Mutating a nanobody against a DUF2934 domain-containing protein

The target is a DUF2934 domain-containing protein from Alphaproteobacteria.

Target sequence: MSKVIEDAKQALAHLKAGGYSLGAEWEHAHALCQDHEGEQIHDRIHALCHRIEGDIGNAAYWDRRGNQRSPEIPFEEEAALLEAQL

Starting nanobody: QVQLVESGGGLVQAGGSLRLSCAASGSIGRINLRGWYRQAPGKQRELVATITNTDTTIYADSVKGRFTISRDNAKNTVYLQMNSLKPEDTAVYYCRHIVFGPVSLIQYWGQGTQVTVSS

A model of the two together, with the target as the first chain:
């Protein structure tokens, strides 16, 4: 499993473990995405991190980098769709 | 085009059970998420349960342990088994499927089926 894929799975697992809210798990997921800026799946997870944070502007930036529109669905469902892309 | 048709709603006593079904028609070979939402009078529509292509499930906290989502790919049908029903579960239940496109998602919604739980 590539490090890009492994770290994306880890980032999503951290967000789930943190209940899709700010905290240590969120910080770990966010850091993993920062390590892989430019990889589409990570840029999409990065956007989810900022949606959880409530930072609409940053979320939109990472949506554009990840070549997607904001999903506008519950965080748990967004995470599941991202996991399906791995 | 995709059409979703719910069935199985109705009136039931508290503590009872109902099984909702959602049959999908049309060309829908790439459904990524299948699920149920509900809307009670005066409240926002809320997620009840979702199931993925790999059978991972997501449940609202209020229904965990009481409701079970499942699917039958051969029948292109998703089910919601609702046990230990409470008056607070009274709502219109909507089937919702998500197809993930290259840059955006498409949501397909059913017409809704009424579930009424009497005390």
């Amino acid at each position: 499993m590539s490090k890009v894929i492994e770290d994306a799975k880890q980032a999503l697992a951290h967000l789930k473990a943190g209940g899709y809210s700010l905290g240590a798990e969120w910080e770990h997921a966010h850091a993993l995405c920062q390590d892989h800026e430019g990889e589409q799946i990570h840029d999409r997870i990065h956007a989810l991190c900022h949606r959880i944070e409530g930072d609409i502007g940053n979320a939109a930036y990472w949506d554009r980098r990840g070549n997607q529109r904001s999903p506008e669905i519950p965080f748990e469902e967004e995470a599941a769709l991202l996991e399906a892309q791995l | 085009q995709v059409q979703l048709v719910e069935s199985g709603g109705g009136l039931v006593q508290a503590g009872g059970s109902l099984r909702l079904s959602c049959a999908a028609s049309g060309s829908i070979g790439r459904i990524n998420l299948r699920g149920w939402y509900r809307q009670a009078p005066g409240k926002q529509r809320e997620l009840v349960a979702t199931i993925t292509n790999t059978d991972t499930t997501i449940y609202a906290d209020s229904v965990k342990g009481r409701f079970t989502i499942s699917r039958d790919n051969a029948k292109n049908t998703v089910y919601l088994q609702m046990n230990s029903l409470k008056p607070e579960d009274t709502a219109v239940y909507y089937c919702r499927h998500i197809v993930f496109g290259p840059v955006s998602l498409i949501q397909y919604w059913g017409q809704g089926t009424q579930v009424t739980v009497s005390s």

All structures here were modeled, so read every binding effect as a prediction rather than a measurement.

Step 1 swapped in I98V/S104V (numbered sequentially along the chain), and the nanobody ended up a much weaker predicted binder. In its CDR3, Ile98 had rested against target Ile73 and Ser104 against target Arg69. The variant had no reliable pose, so the mutations could not be judged separately, and the starting design remained the parent.

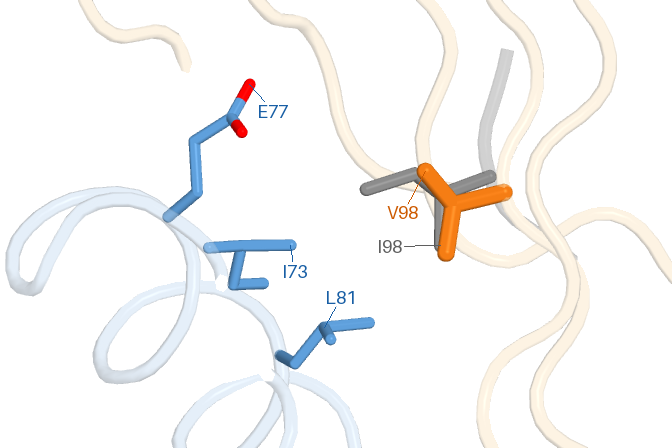
I98V near target Ile73, Glu77 and Leu81, with the old side chain gray, the new one orange and target residues blue. These views use one predicted model apiece and draw its polar contacts as dashes; the description keeps to bonds found in a majority of the models.

In step 2, R30S/V103I/S104V favored binding in the model and became the parent. CDR1 position 30 made no stable contact either way. In CDR3, Ile103 kept the backbone hydrogen bond to target Arg69 while its packing moved from Asn67 to Gln68, and Val104 lay against Arg69 as serine had. These greasier, beta-branched residues may suit an extended strand running along the target loop. The gain came despite binder Leu47 and Thr50 loosening from target Glu77, and it cast suspicion on I98V in step 1.

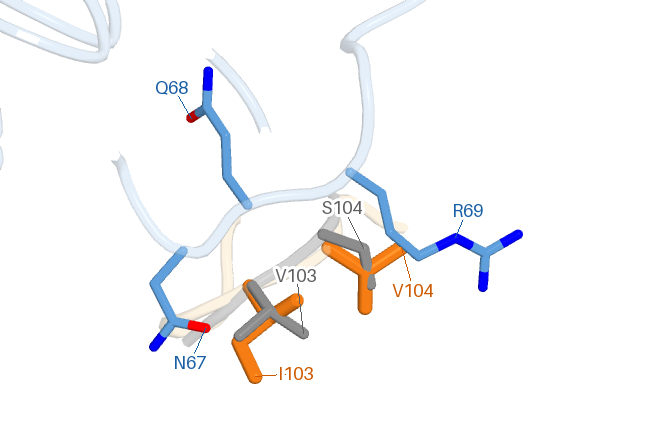
V103I/S104V beside target Asn67, Gln68 and Arg69.

Step 3 tried D55G/T56S/L105I, whose predicted affinity came out behind the parent's. CDR2 position 55 had no lasting contact, but Ser56 gave up threonine's hydrogen bond to target Glu83. In CDR3, Leu105 had covered target Pro71 and Ile73, whereas Ile105 reached only Pro71. Either loss could have contributed, and the parent stayed.

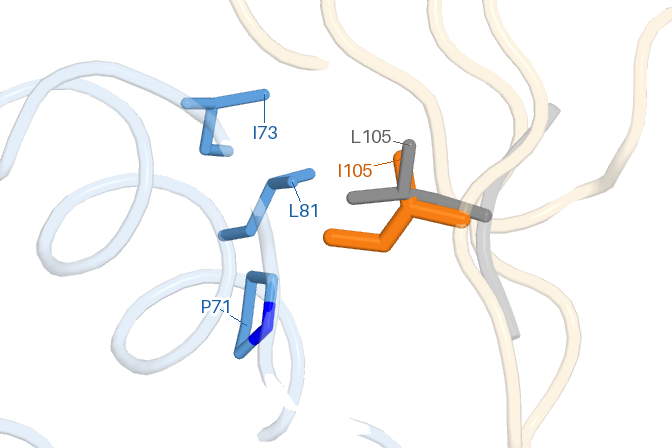
L105I with target Pro71, Ile73 and Leu81.

From what the model said, T54K/I103L in step 4 likely left binding about the same. In CDR2, Thr54 had only grazed target Ala84, while the longer lysine packed there and hydrogen bonded to the Leu86 backbone. Binder Leu103 traded target Gln68 for Asn67 and lost the backbone bond to Arg69. Gain and loss may have canceled, and neither mutation was kept.

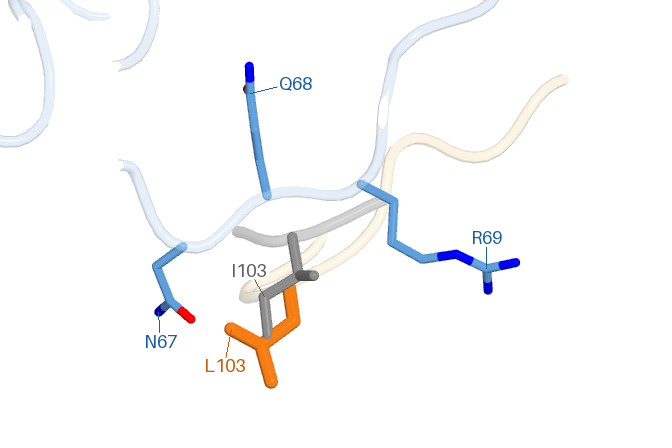
I103L next to target Asn67, Gln68 and Arg69.

With I31D/T50A swapped in at step 5, the nanobody was predicted to bind far more weakly, and the pair was dropped. CDR1 Ile31 had packed against target Gln85, and CDR2 Thr50 had lightly touched Glu77. No trustworthy pose emerged. Possibly an added negative charge was unwelcome near this acidic helix, or the threonine hydroxyl was missed.

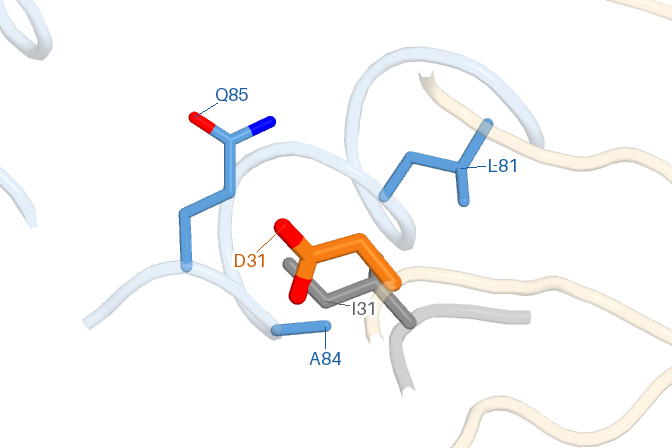
I31D near target Leu81, Ala84 and Gln85.

In step 6, L33Y/R96N strongly disfavored binding in the model and was also discarded. CDR1 Leu33 had sat on target Glu77 and Leu81, and CDR3 Arg96 had formed a salt bridge with Glu77. Neutral asparagine cannot replace that charge, and tyrosine may have crowded the helix, though without a dependable pose both explanations are inferences.

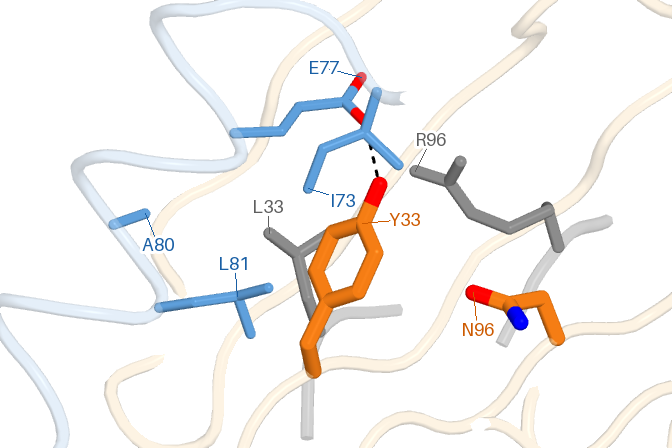
L33Y/R96N with target Ile73, Glu77, Ala80 and Leu81.

The predicted affinity of G29S/F100L, step 7, came out far ahead, making it the new parent. CDR1 position 29 had no steady contact before or after, and CDR3 Leu100 packed on target Gln85 as phenylalanine had. The differences lay elsewhere. Framework Leu47 settled onto target Pro74 and Glu77, and binder Thr50 regained its hydrogen bond to Glu77, while binder Ile31, Thr52 and Thr56 let go of Gln85, Ala80 and Glu83. Better seating around Glu77 seems to have outweighed those losses, but neither mutation can be credited alone.

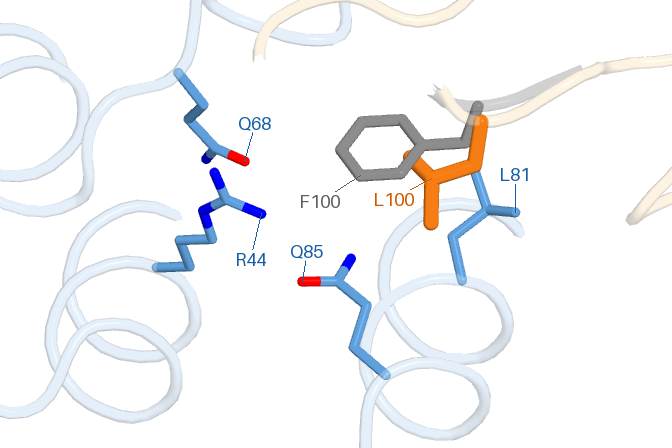
F100L with target Arg44, Gln68, Leu81 and Gln85.

According to the model, D55G/L105V in step 8 likely diminished binding, so the parent stood. Binder Val105 kept target Pro71 but exchanged Ile73 for Leu81, and binder Ile103 came off Gln68. Position 55 still made no steady contact, although glycine could have made CDR2 floppier.

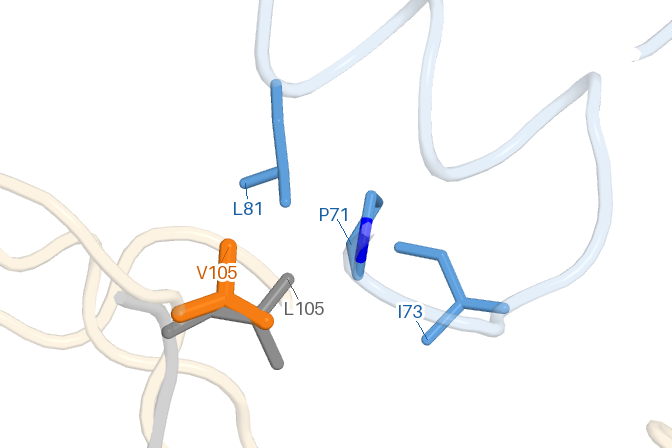
L105V beside target Pro71, Ile73 and Leu81.

Step 9 swapped in T54I/I98V/L105V, giving a far weaker predicted binder that was not kept. Binder Ile54 gained a contact with target Ala84. However, Ile98 had spanned target Ile73 and Leu81, whereas valine, one carbon shorter, only brushed Leu81, and Val105 held just Pro71. Other CDR3 contacts went too, including the backbone hydrogen bond from Pro102 to target Arg44.

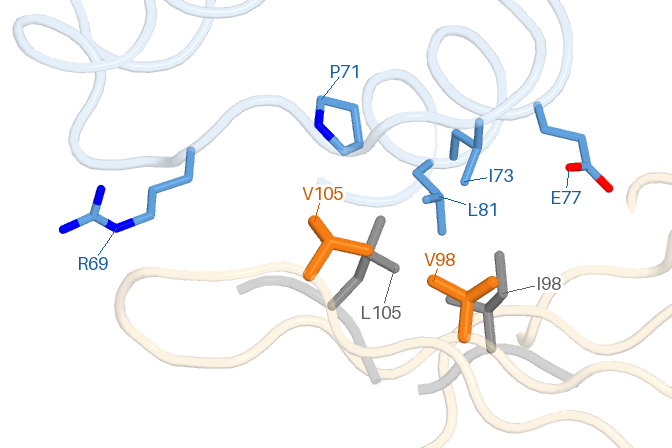
I98V/L105V with target Arg69, Pro71, Ile73, Glu77 and Leu81.

Step 10 tested I98V/L105V alone, which heavily disfavored predicted binding, so the previous drop had not required T54I. The pose shifted, binder Val98 had no stable contact, Val105 again reached only target Pro71, and the Arg44 bond disappeared. Shortening both side chains probably left the hydrophobic patch at target Ile73 and Leu81 underfilled. The parent was retained.

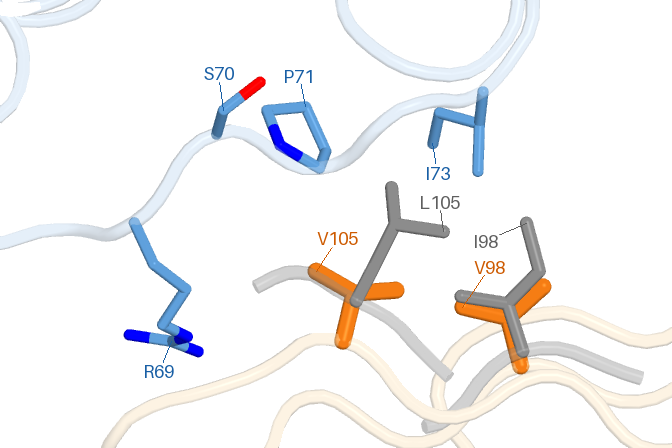
I98V/L105V near target Arg69, Ser70, Pro71 and Ile73, with the old binder overlaid on the new pose.

For L100T/I103Y in step 11, computed affinity fell behind the parent's, and the pair was set aside. Binder Thr100 touched target Leu81 instead of Gln85. Binder Tyr103 kept Asn67 but lost Gln68 and the backbone bond to Arg69, suggesting that the ring fitted poorly against this loop.

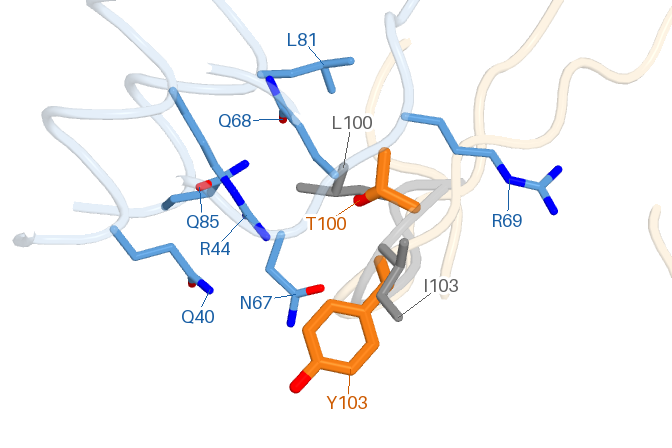
L100T/I103Y with target Gln40, Arg44, Asn67, Gln68, Arg69, Leu81 and Gln85.

The model indicated that L33Q/I103L, step 12, likely reduced binding sharply, and it was not carried forward. Binder Gln33 kept target Leu81 but lost Glu77, as did binder Thr50, and new CDR2 contacts with target Ala80, Glu83 and Ala84 did not compensate. Leu103 lost target Gln68 but kept the Arg69 bond. Since I103L had been tolerated in step 4, albeit in another background, the polar glutamine was the likelier cause.

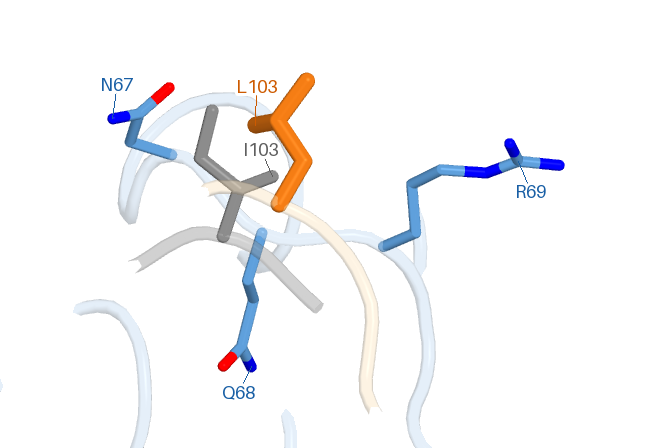
I103L alongside target Asn67, Gln68 and Arg69.

Step 13 swapped in L100Q/L105V, and the result, a stronger predicted binder, became the parent. Gln100 only skimmed target Leu81 and Gln85, a marginal position where a polar group may be comfortable. Val105 exchanged target Ile73 for Leu81 while keeping Pro71, and framework Tyr37 gained target Pro74. Val105 had made the same exchange in step 8, so its contacts do not explain the difference. The accompanying mutation apparently mattered.

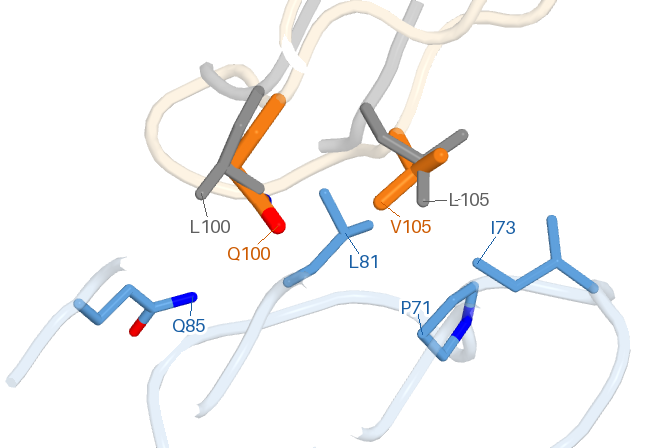
L100Q/L105V with target Pro71, Ile73, Leu81 and Gln85.

In step 14, R34M/Q107P disfavored binding in the prediction and was dropped. CDR1 position 34 made no steady contact either way. CDR3 Gln107 had hydrogen bonded to the backbone of target Glu72, and proline, lacking a donor, kept only the packing on Ile73. Binder Tyr37 and Leu47 also left target Pro74, while contacts grew around Ala80, Ala84 and Gln85.

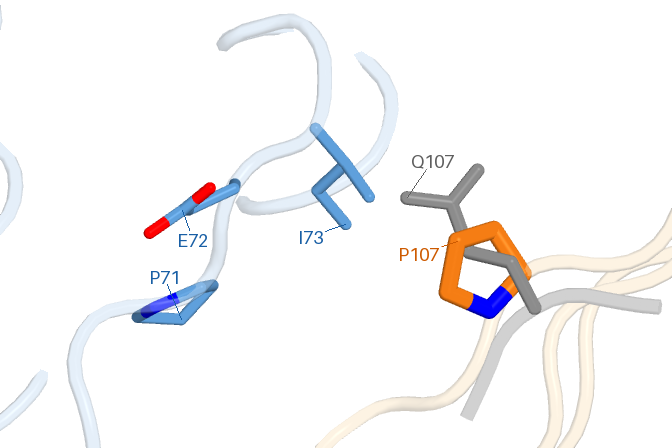
Q107P beside target Pro71, Glu72 and Ile73.

The predicted affinity of I98V/Q100L/I103V, step 15, came out far behind, leaving the parent unchanged. Binder Leu100 packed on target Leu81, but Val98 lost both Ile73 and Leu81, and Val103 lost Gln68 and the backbone bond to Arg69. The Arg44 and Pro74 contacts went as well. I98V was never tested alone, but every variant carrying it fared far worse.

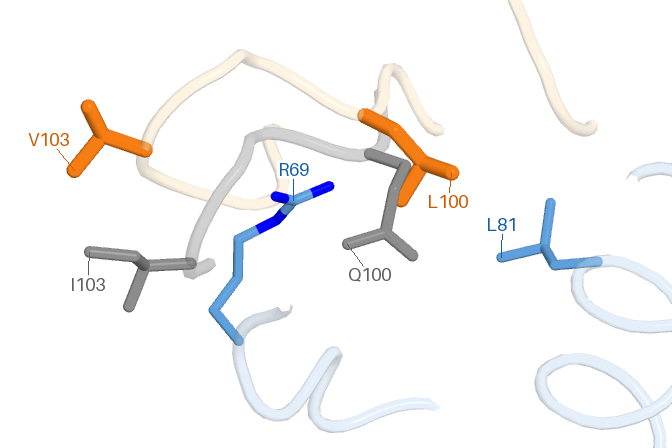
Q100L/I103V near target Arg69 and Leu81, with the old binder superimposed on the new pose.

Going by the model, T50I/R96E in step 16 likely weakened binding greatly, and it was not kept. Binder Ile50 still packed on target Glu77 but had no hydroxyl to hydrogen bond with it. Binder Glu96 replaced the salt bridge with a like charge close to that glutamate, which should repel it. Binder Leu47 also slipped off target Pro74 and Glu77.

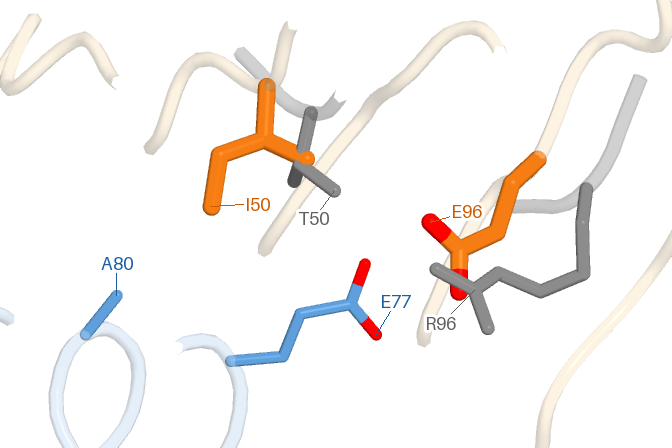
T50I/R96E with target Glu77 and Ala80.

The best design was the one from step 13, carrying G29S/R30S/F100Q/V103I/S104V/L105V. It had a confidently modeled interface and was predicted to bind far better than the start.

Final sequence: QVQLVESGGGLVQAGGSLRLSCAASGSISSINLRGWYRQAPGKQRELVATITNTDTTIYADSVKGRFTISRDNAKNTVYLQMNSLKPEDTAVYYCRHIVQGPIVVIQYWGQGTQVTVSS

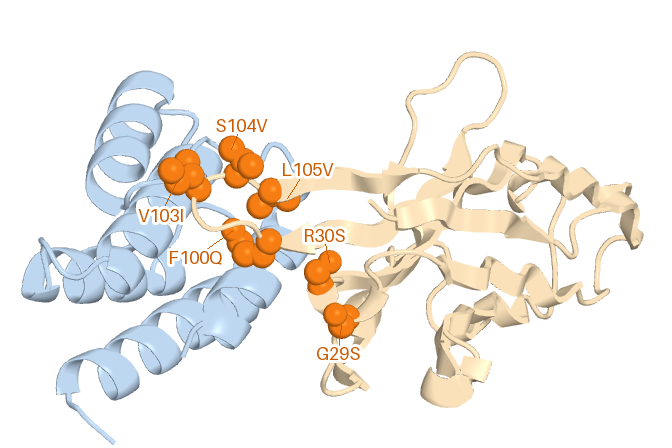
The final complex, with the target pale blue, the binder pale orange and side chains changed from the start as orange spheres.

The predictions favor a binder that surrounds target Glu77, with a positive charge at Arg96, hydroxyls at Tyr37 and Thr50, and hydrophobic packing from Leu33, Leu47 and Ile58. They also favor aliphatic cover for target Pro71, Ile73 and Leu81, with full-length isoleucine at binder position 98 and leucine or, depending on context, valine at 105. Along the target's loop, Ile103 and Val104 suited the backbone pairing with Arg69, flanked by hydrogen bonds from binder Pro102 to target Arg44 and from Gln107 to Glu72. Binder position 100 did well with leucine or glutamine.

Although mutations were always tested in combination, the predictions argue against removing or reversing the charge at binder position 96, shortening Ile98, losing the Thr50 hydroxyl, or putting polar or bulky residues at 33. Extra contacts near target Ala84 never came with a predicted improvement.